The target was a bacterial glyoxalase.

Target sequence: MTLRPFHLAFPVRDLSEARAFYGDLLGCSEGRSSAEWVDFEFFGHQLVAHLGGNAGDRASNEVDGHDVPVPHFGVLLEMGDWQKLADRLIAAGTDFAMEPTIRFKGQPGEQATMFFRDPSGNALEFKAFADDAMIFAR

Starting nanobody, numbered sequentially along its chain: EVQLVESGGGLVQPGGSLTLSCAASGFTVSDYFMAWYRQAPGKKRELVAAINRNGKTLYMDSVKGRFTISRDNAKNSVYLQMNSLRAEDTAVYYCARDNLGSREDDSWGQGTLVTVSS

A model of the two together, with the target as the first chain:
Amino acid sequence: MTLRPFHLAFPVRDLSEARAFYGDLLGCSEGRSSAEWVDFEFFGHQLVAHLGGNAGDRASNEVDGHDVPVPHFGVLLEMGDWQKLADRLIAAGTDFAMEPTIRFKGQPGEQATMFFRDPSGNALEFKAFADDAMIFAR
Amino acid sequence: EVQLVESGGGLVQPGGSLTLSCAASGFTVSDYFMAWYRQAPGKKRELVAAINRNGKTLYMDSVKGRFTISRDNAKNSVYLQMNSLRAEDTAVYYCARDNLGSREDDSWGQGTLVTVSS
Repeated sequence: MTLRPFHLAFPVRDLSEARAFYGDLLGCSEGRSSAEWVDFEFFGHQLVAHLGGNAGDRASNEVDGHDVPVPHFGVLLEMGDWQKLADRLIAAGTDFAMEPTIRFKGQPGEQATMFFRDPSGNALEFKAFADDAMIFAR
Repeated sequence: EVQLVESGGGLVQPGGSLTLSCAASGFTVSDYFMAWYRQAPGKKRELVAAINRNGKTLYMDSVKGRFTISRDNAKNSVYLQMNSLRAEDTAVYYCARDNLGSREDDSWGQGTLVTVSS
């Protein structure tokens, strides 16, 4: 069975600003749109920026002693694409919530991650594994 | 058919300048995120500079202030002006239509060699 695209709608304060971020910076193509929303092809998934203000109330998951923003969304990328995105975001002067970093370097569970926010405060995380067999490892 | 053809590489002394050109066909460069990458021997390909649909430019820190990316929509071409060249800039330079964020593959040129040597 082929994996189906994920769908997510999220609030933004300004559609032109969302287009600049998701379209111009992240490289996501547009789908349908209206005066109040725009569809993005987000790395093969359907994400809908909906005019409705900033991201909701602050929320974090304090599980295991880490302060991880909730909700957050993103994609597990191939390592090469993850690095391309990281380089682009660094060059753009992005204010990272967690700077691009490699965890467990040289080990079977080697993974890359980064956290940042869109202009409306939505939290994004992009990850990559050196070996995709480790994505669901126990 | 998408094609990207780089030119302008060559041998240059440290402190010198070169202009790389990328002629595109099969698509309109102003509709896409266009970038220059480089690859030195034994190293991974790295981003050098990029220009988005709106003409906004991005540079890696190692080239800021020395390199300038631009495009000419009438000629459907992208350029990299390289000034104050250093030995570490020696690499094969690639022009790319960067489709990051979509499901389409990137498109790449064949590359042009820049050698910075006395």

All structures here were modeled, and every effect on binding is an estimate that no experiment has tested.

The first design combined Asn54 to Ser in the binder's CDR2 with Gly101 to Ala in CDR3, and predicted affinity increased. Gly101 had made a backbone hydrogen bond to target Phe43. Alanine kept it, added another to target Leu26, and nestled against Leu26, Gly27, Cys28 and Phe43. Ser54, meanwhile, lost asparagine's hydrogen bond to target Asp24. The new packing offered a plausible explanation, but neither substitution could be credited alone. Both were carried forward into the parent, the best design so far.

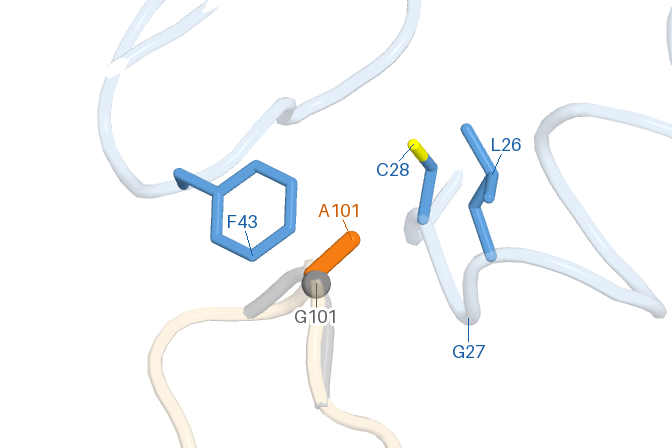
Gly101 to Ala beside target Leu26, Gly27, Cys28 and Phe43, with the old side chain gray, the new one orange and target residues blue. Here and below, any dashes link polar atoms that lie close in one sampled model; some don't hold up in repeat predictions, and the text doesn't count them.

Phe33 to Gln, in CDR1, made predicted binding stronger. The phenyl ring had rested against target Arg88, whereas glutamine formed hydrogen bonds to the backbone of target Asp24 and Leu25. These residues lay near the end of a helix, where carbonyl groups are often free to accept bonds, which probably suited an amide. Gln33 joined the parent.

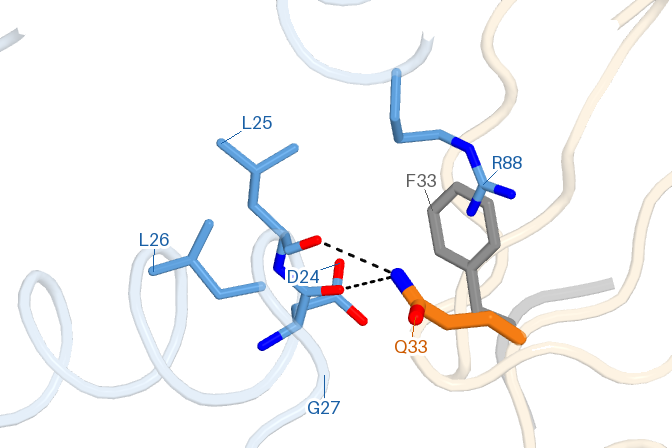
Phe33 to Gln, with target Asp24, Leu25 and Arg88.

With Leu100 to Val in CDR3, predicted affinity was essentially unchanged. Leucine had touched target Leu26, Lys84 and Arg88, while the shorter valine reached only Lys84. New contacts from binder Gln33 and Asn52 to target Arg88 may have compensated. The parent kept leucine.

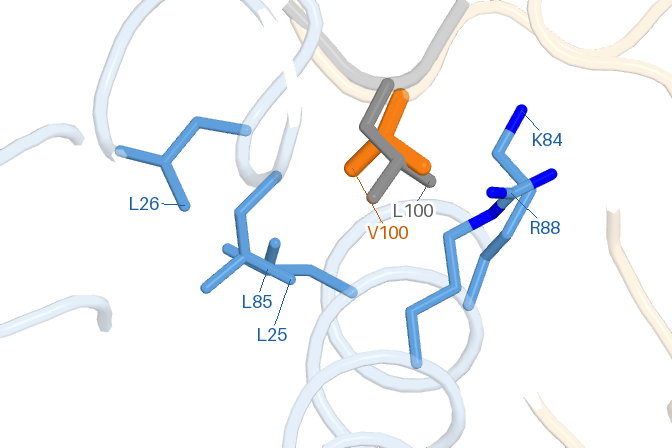
Leu100 to Val, with target Leu26, Lys84 and Arg88.

The next design, Ala101 to Gly, had weaker predicted binding. Both backbone hydrogen bonds at this position survived, but removing the methyl group ended the packing against target Gly27, Cys28 and Phe43. Binder Gln33 and Arg53 each lost a hydrogen bond too, suggesting that alanine helped seat the neighboring loops in this parent. Ala101 stayed.

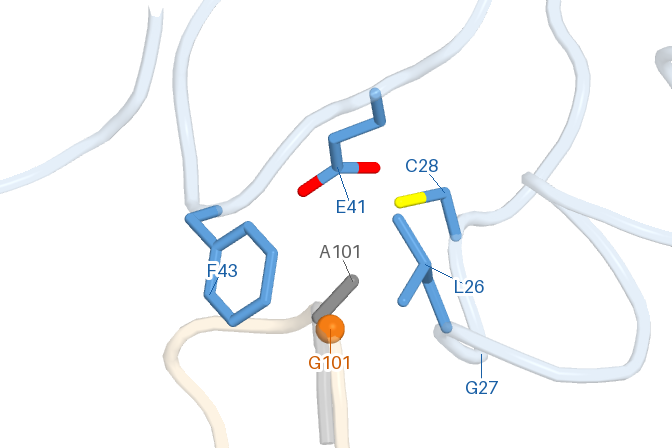
Ala101 to Gly, with target Leu26, Gly27, Cys28 and Phe43.

Predicted affinity decreased sharply with Ala50 to Asp in CDR2. Alanine had lain against target Arg88, and aspartate made a salt bridge with it. However, binder Gln33 lost both hydrogen bonds to the target backbone, and binder Arg53 lost its backbone bond to target Asp24. A carboxylate is costly to strip of water, and accommodating one here apparently disturbed more than the salt bridge repaid. The substitution was dropped.

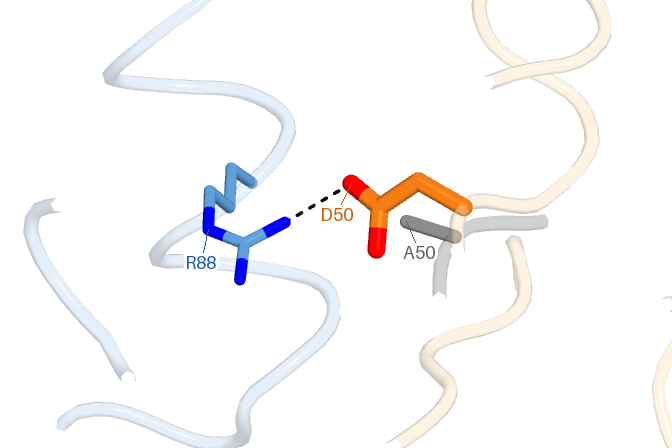
Ala50 to Asp, with target Arg88.

Asn52 to Leu, also in CDR2, increased predicted affinity. Asparagine had touched target Asp24 and hydrogen-bonded to its backbone. Leucine gave up that bond but lay against both Asp24 and Leu25 of the target. Elsewhere, binder Gln33 gained a hydrogen bond to target Arg88, and framework Met60 met target Ala91. A better fit across both target helices may explain the gain, and this design became the parent.

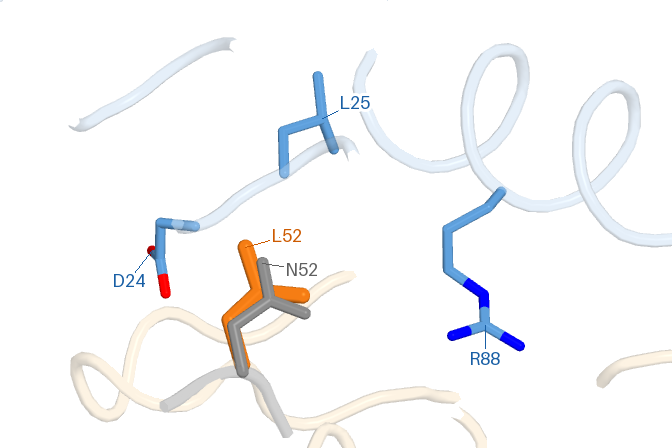
Asn52 to Leu, with target Asp24, Leu25 and Arg88.

When Leu58 to Arg was paired with Tyr59 to Gly in CDR2, predicted binding was weaker. Arg58 retained leucine's contacts with target Ala91 and Ala92 but lost the one with Arg88, while position 59 only grazed Ala91 before and after. A positive charge near the target's arginine may have been unfavorable, or glycine may have loosened the binder's backbone. The design could not separate these possibilities, and neither substitution was kept.

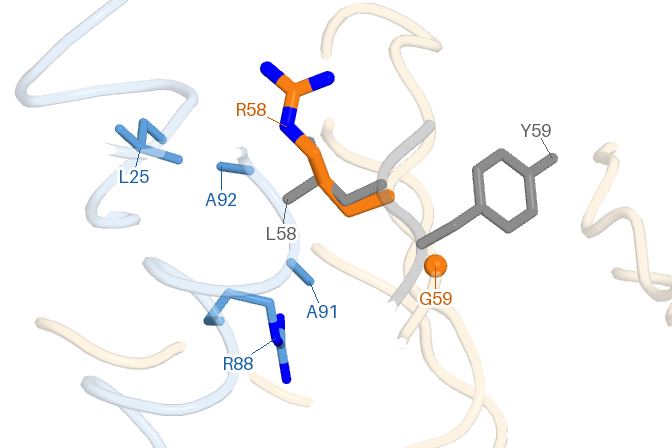
Leu58 to Arg and Tyr59 to Gly, with target Arg88, Ala91 and Ala92.

Leu52 to Thr left predicted affinity about where it was. Threonine no longer reached target Leu25, but it still touched Asp24 and added a hydrogen bond to it. The polar interaction seemed to offset the lost nonpolar contact. Leu52 remained in the parent.

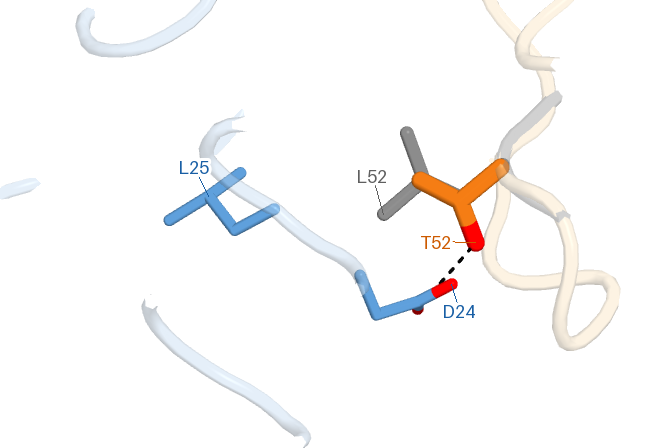
Leu52 to Thr, with target Asp24 and Leu25.

Two CDR3 substitutions together, Asp98 to Ile and Ala101 to Gly, made no appreciable difference to predicted binding. Isoleucine forfeited the salt bridge to target Arg88. Glycine lost alanine's packing and the backbone bond to target Leu26, keeping only the bond to Phe43. Binder Gln33, Tyr37 and Leu47 also lost interactions. The contacts did not explain why so much was tolerated, and the parent stood.

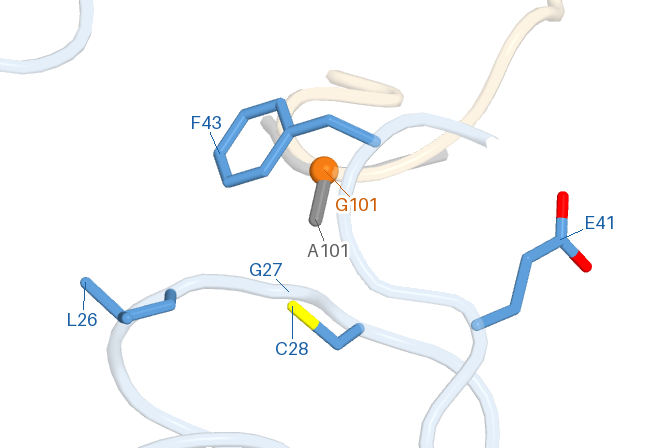
Ala101 to Gly, with target Leu26, Gly27, Cys28 and Phe43.

Predicted affinity held steady with Asp98 to Ser alone. Aspartate had both leaned on target Arg88 and paired with its charge, whereas serine scarcely reached that residue or Lys84. This salt bridge therefore appeared to contribute little, perhaps because water could satisfy the charges nearly as well. Asp98 was retained.

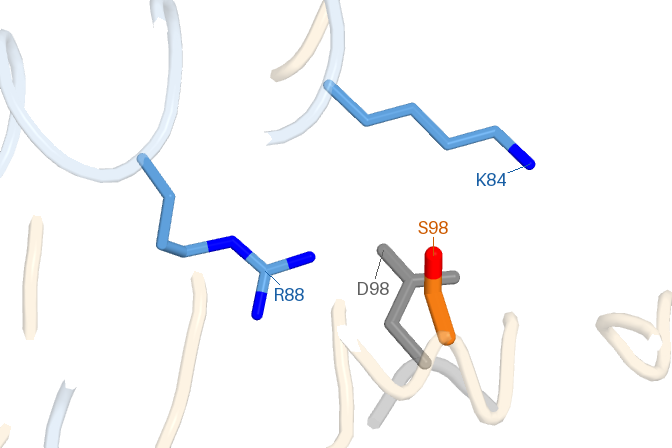
Asp98 to Ser, with target Lys84 and Arg88.

Ser102 to Asn, in CDR3, gave predicted binding similar to the parent's. Serine had only brushed target Gly27, and asparagine made a hydrogen bond to target Ser29. Such a bond may simply have replaced bonds to water. The substitution was not adopted.

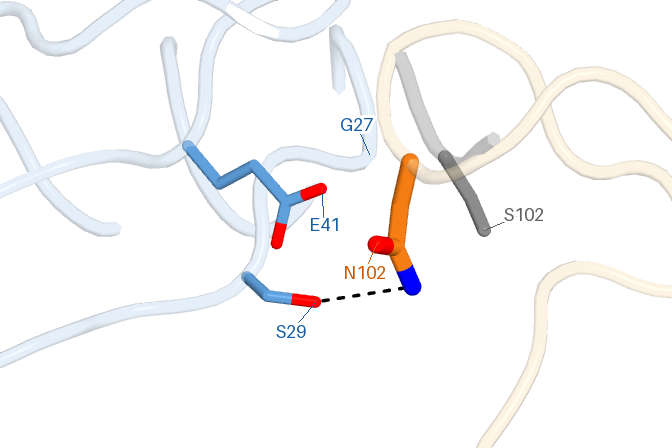
Ser102 to Asn, with target Gly27, Ser29 and Glu41.

Ala101 to Gly was then tried alone on the parent containing Leu52, and predicted affinity stayed about the same. As before, packing against target Gly27, Cys28 and Phe43 disappeared while both backbone bonds persisted. This time binder Gln33 and Arg53 kept their hydrogen bonds. The methyl group's value thus seemed to depend on the rest of the interface. The parent retained alanine.

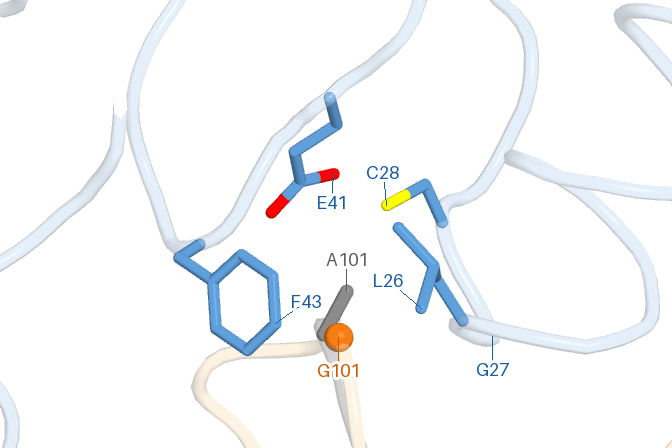
Ala101 to Gly, with target Leu26, Gly27, Cys28 and Phe43.

Combining Leu52 to Val with Ser54 to Asp decreased predicted affinity. Valine touched target Asp24 but fell short of Leu25. In this parent, Ser54 had hydrogen-bonded to target Asp24 through both side chain and backbone; aspartate lost those bonds and put two negative charges close together. Binder Arg53 traded its backbone bond to Asp24 for a salt bridge. Repulsion was a likely cause of the decline, although valine's share was unknown. Both substitutions were discarded.

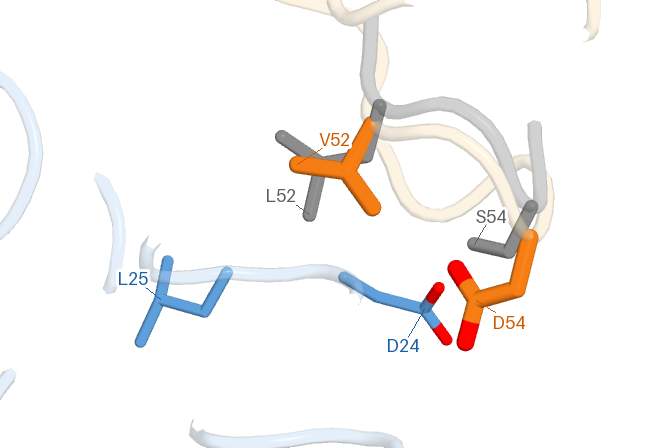
Ser54 to Asp and Leu52 to Val, with target Asp24 and Leu25.

A design carrying Leu58 to Phe and Ala101 to Met was predicted to bind more weakly. Phenylalanine stayed against target Ala91 and Ala92 but exchanged Arg88 for Leu25. Methionine extended the packing to target Leu26 and Phe42, yet lost the backbone bond to Leu26. Framework Tyr37 and Met60 also lost their contacts with target Arg88 and Ala91, respectively. Extra bulk at either position may have shifted the binder, and the parent was unchanged.

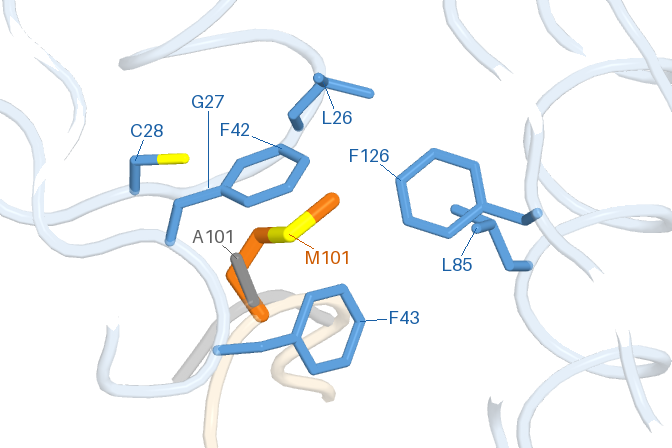
Ala101 to Met, with target Leu26, Gly27, Cys28, Phe42 and Phe43.

After Arg53 to Tyr in CDR2, predicted affinity decreased. Arginine had donated hydrogen bonds to the backbone of target Gly23 and Cys28, while its own backbone bonded to Asp24. Tyrosine merely rested against Gly23 and Asp24, and binder Gln33, Tyr37 and Leu47 lost interactions as well. The rigid ring presumably could not replace a long, flexible side chain with several donors. Arg53 stayed.

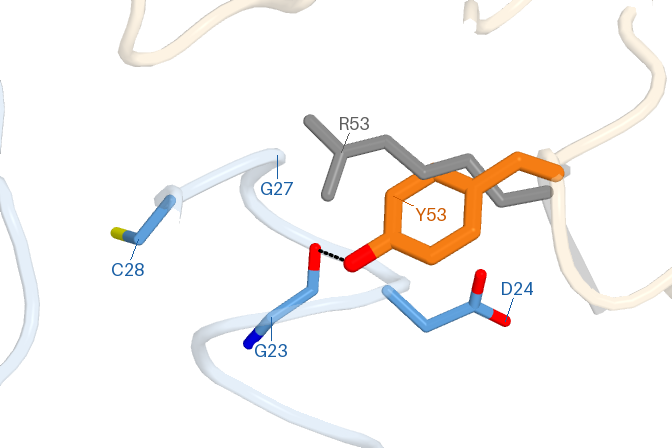
Arg53 to Tyr, with target Gly23, Asp24 and Cys28.

Leu52 to Lys weakened predicted binding. Lysine preserved the packing against target Asp24 and Leu25 and even added a salt bridge to Asp24, though binder Met60 parted from target Ala91. The local contacts did not account for the decline; the cost of partly burying a charge was one possibility. Leucine was kept.

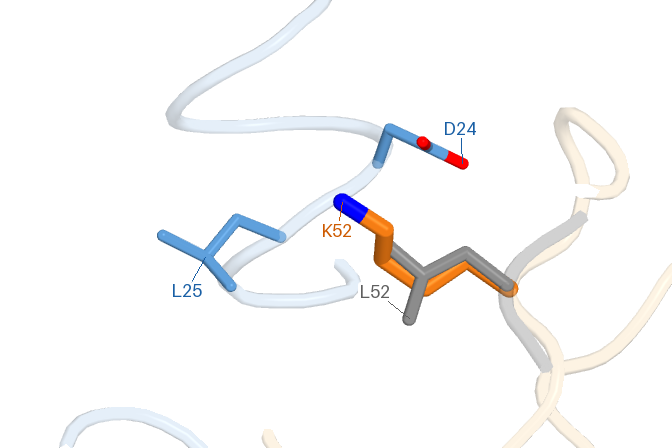
Leu52 to Lys, with target Asp24 and Leu25.

With Ser54 to Phe and Ser102 to Tyr together, predicted affinity decreased. Phe54 lay against target Ala20 and Asp24 but lacked serine's side-chain hydrogen bond. Tyr102 touched and hydrogen-bonded to target Glu41, while its neighbor Ala101 lost both backbone bonds to the target and its packing against Phe43. The rings may have gained their contacts by displacing CDR3, although neither was tested alone. Neither was carried forward.

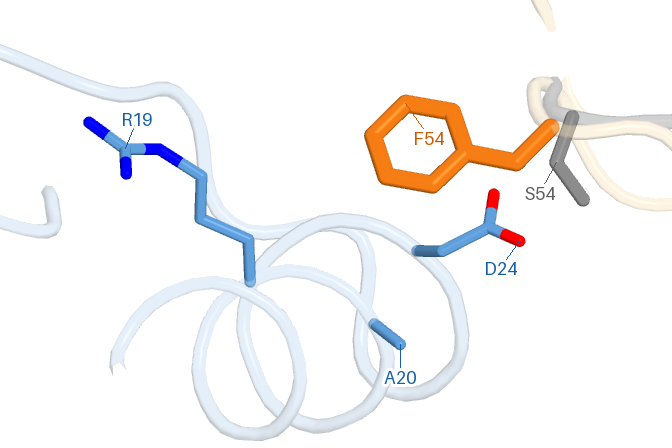
Ser54 to Phe, with target Arg19, Ala20 and Asp24.

The best design overall carried Phe33 to Gln, Asn52 to Leu, Asn54 to Ser and Gly101 to Ala. Its predicted binding was far stronger than the starting nanobody's, and its interface was modeled with confidence.

Final sequence: EVQLVESGGGLVQPGGSLTLSCAASGFTVSDYQMAWYRQAPGKKRELVAAILRSGKTLYMDSVKGRFTISRDNAKNSVYLQMNSLRAEDTAVYYCARDNLASREDDSWGQGTLVTVSS

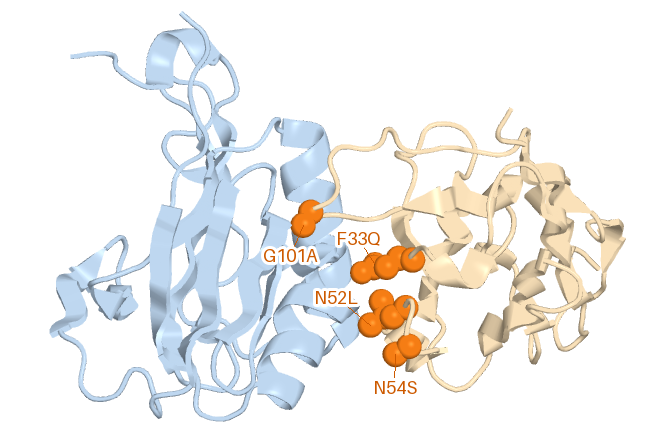
The final complex, with the target pale blue, the binder pale orange and side chains that differ from the start as orange spheres.

Along the target's stretch from Gly23 to Cys28 and at Phe43, the predictions favored hydrogen bonds to the backbone. These came from glutamine at binder position 33, arginine at 53 and the main chain of a small residue at 101, where alanine matched or bettered glycine. Beside target Asp24, leucine or threonine suited position 52, and the best design had a small, neutral serine at 54.

Against the target helix from Lys84 to Ala92, the favored design placed nonpolar side chains at binder positions 47, 50, 58, 60 and 100. Binder Gln33 and Tyr37 hydrogen-bonded to target Arg88, and binder Asp106 paired with target Lys84. Of these, positions 37, 47, 60 and 106 were never varied. Elsewhere, the binder's Asp98 appeared replaceable.

The predictions argued against aspartate at 50, lysine at 52 and tyrosine at 53. Less certainly, because the substitutions came in pairs, they disfavored charge at 54 or 58 and added bulk at 54, 58, 101 or 102. Overall, they rewarded a close fit that preserved the backbone hydrogen bonds, and no design that added a salt bridge increased predicted affinity.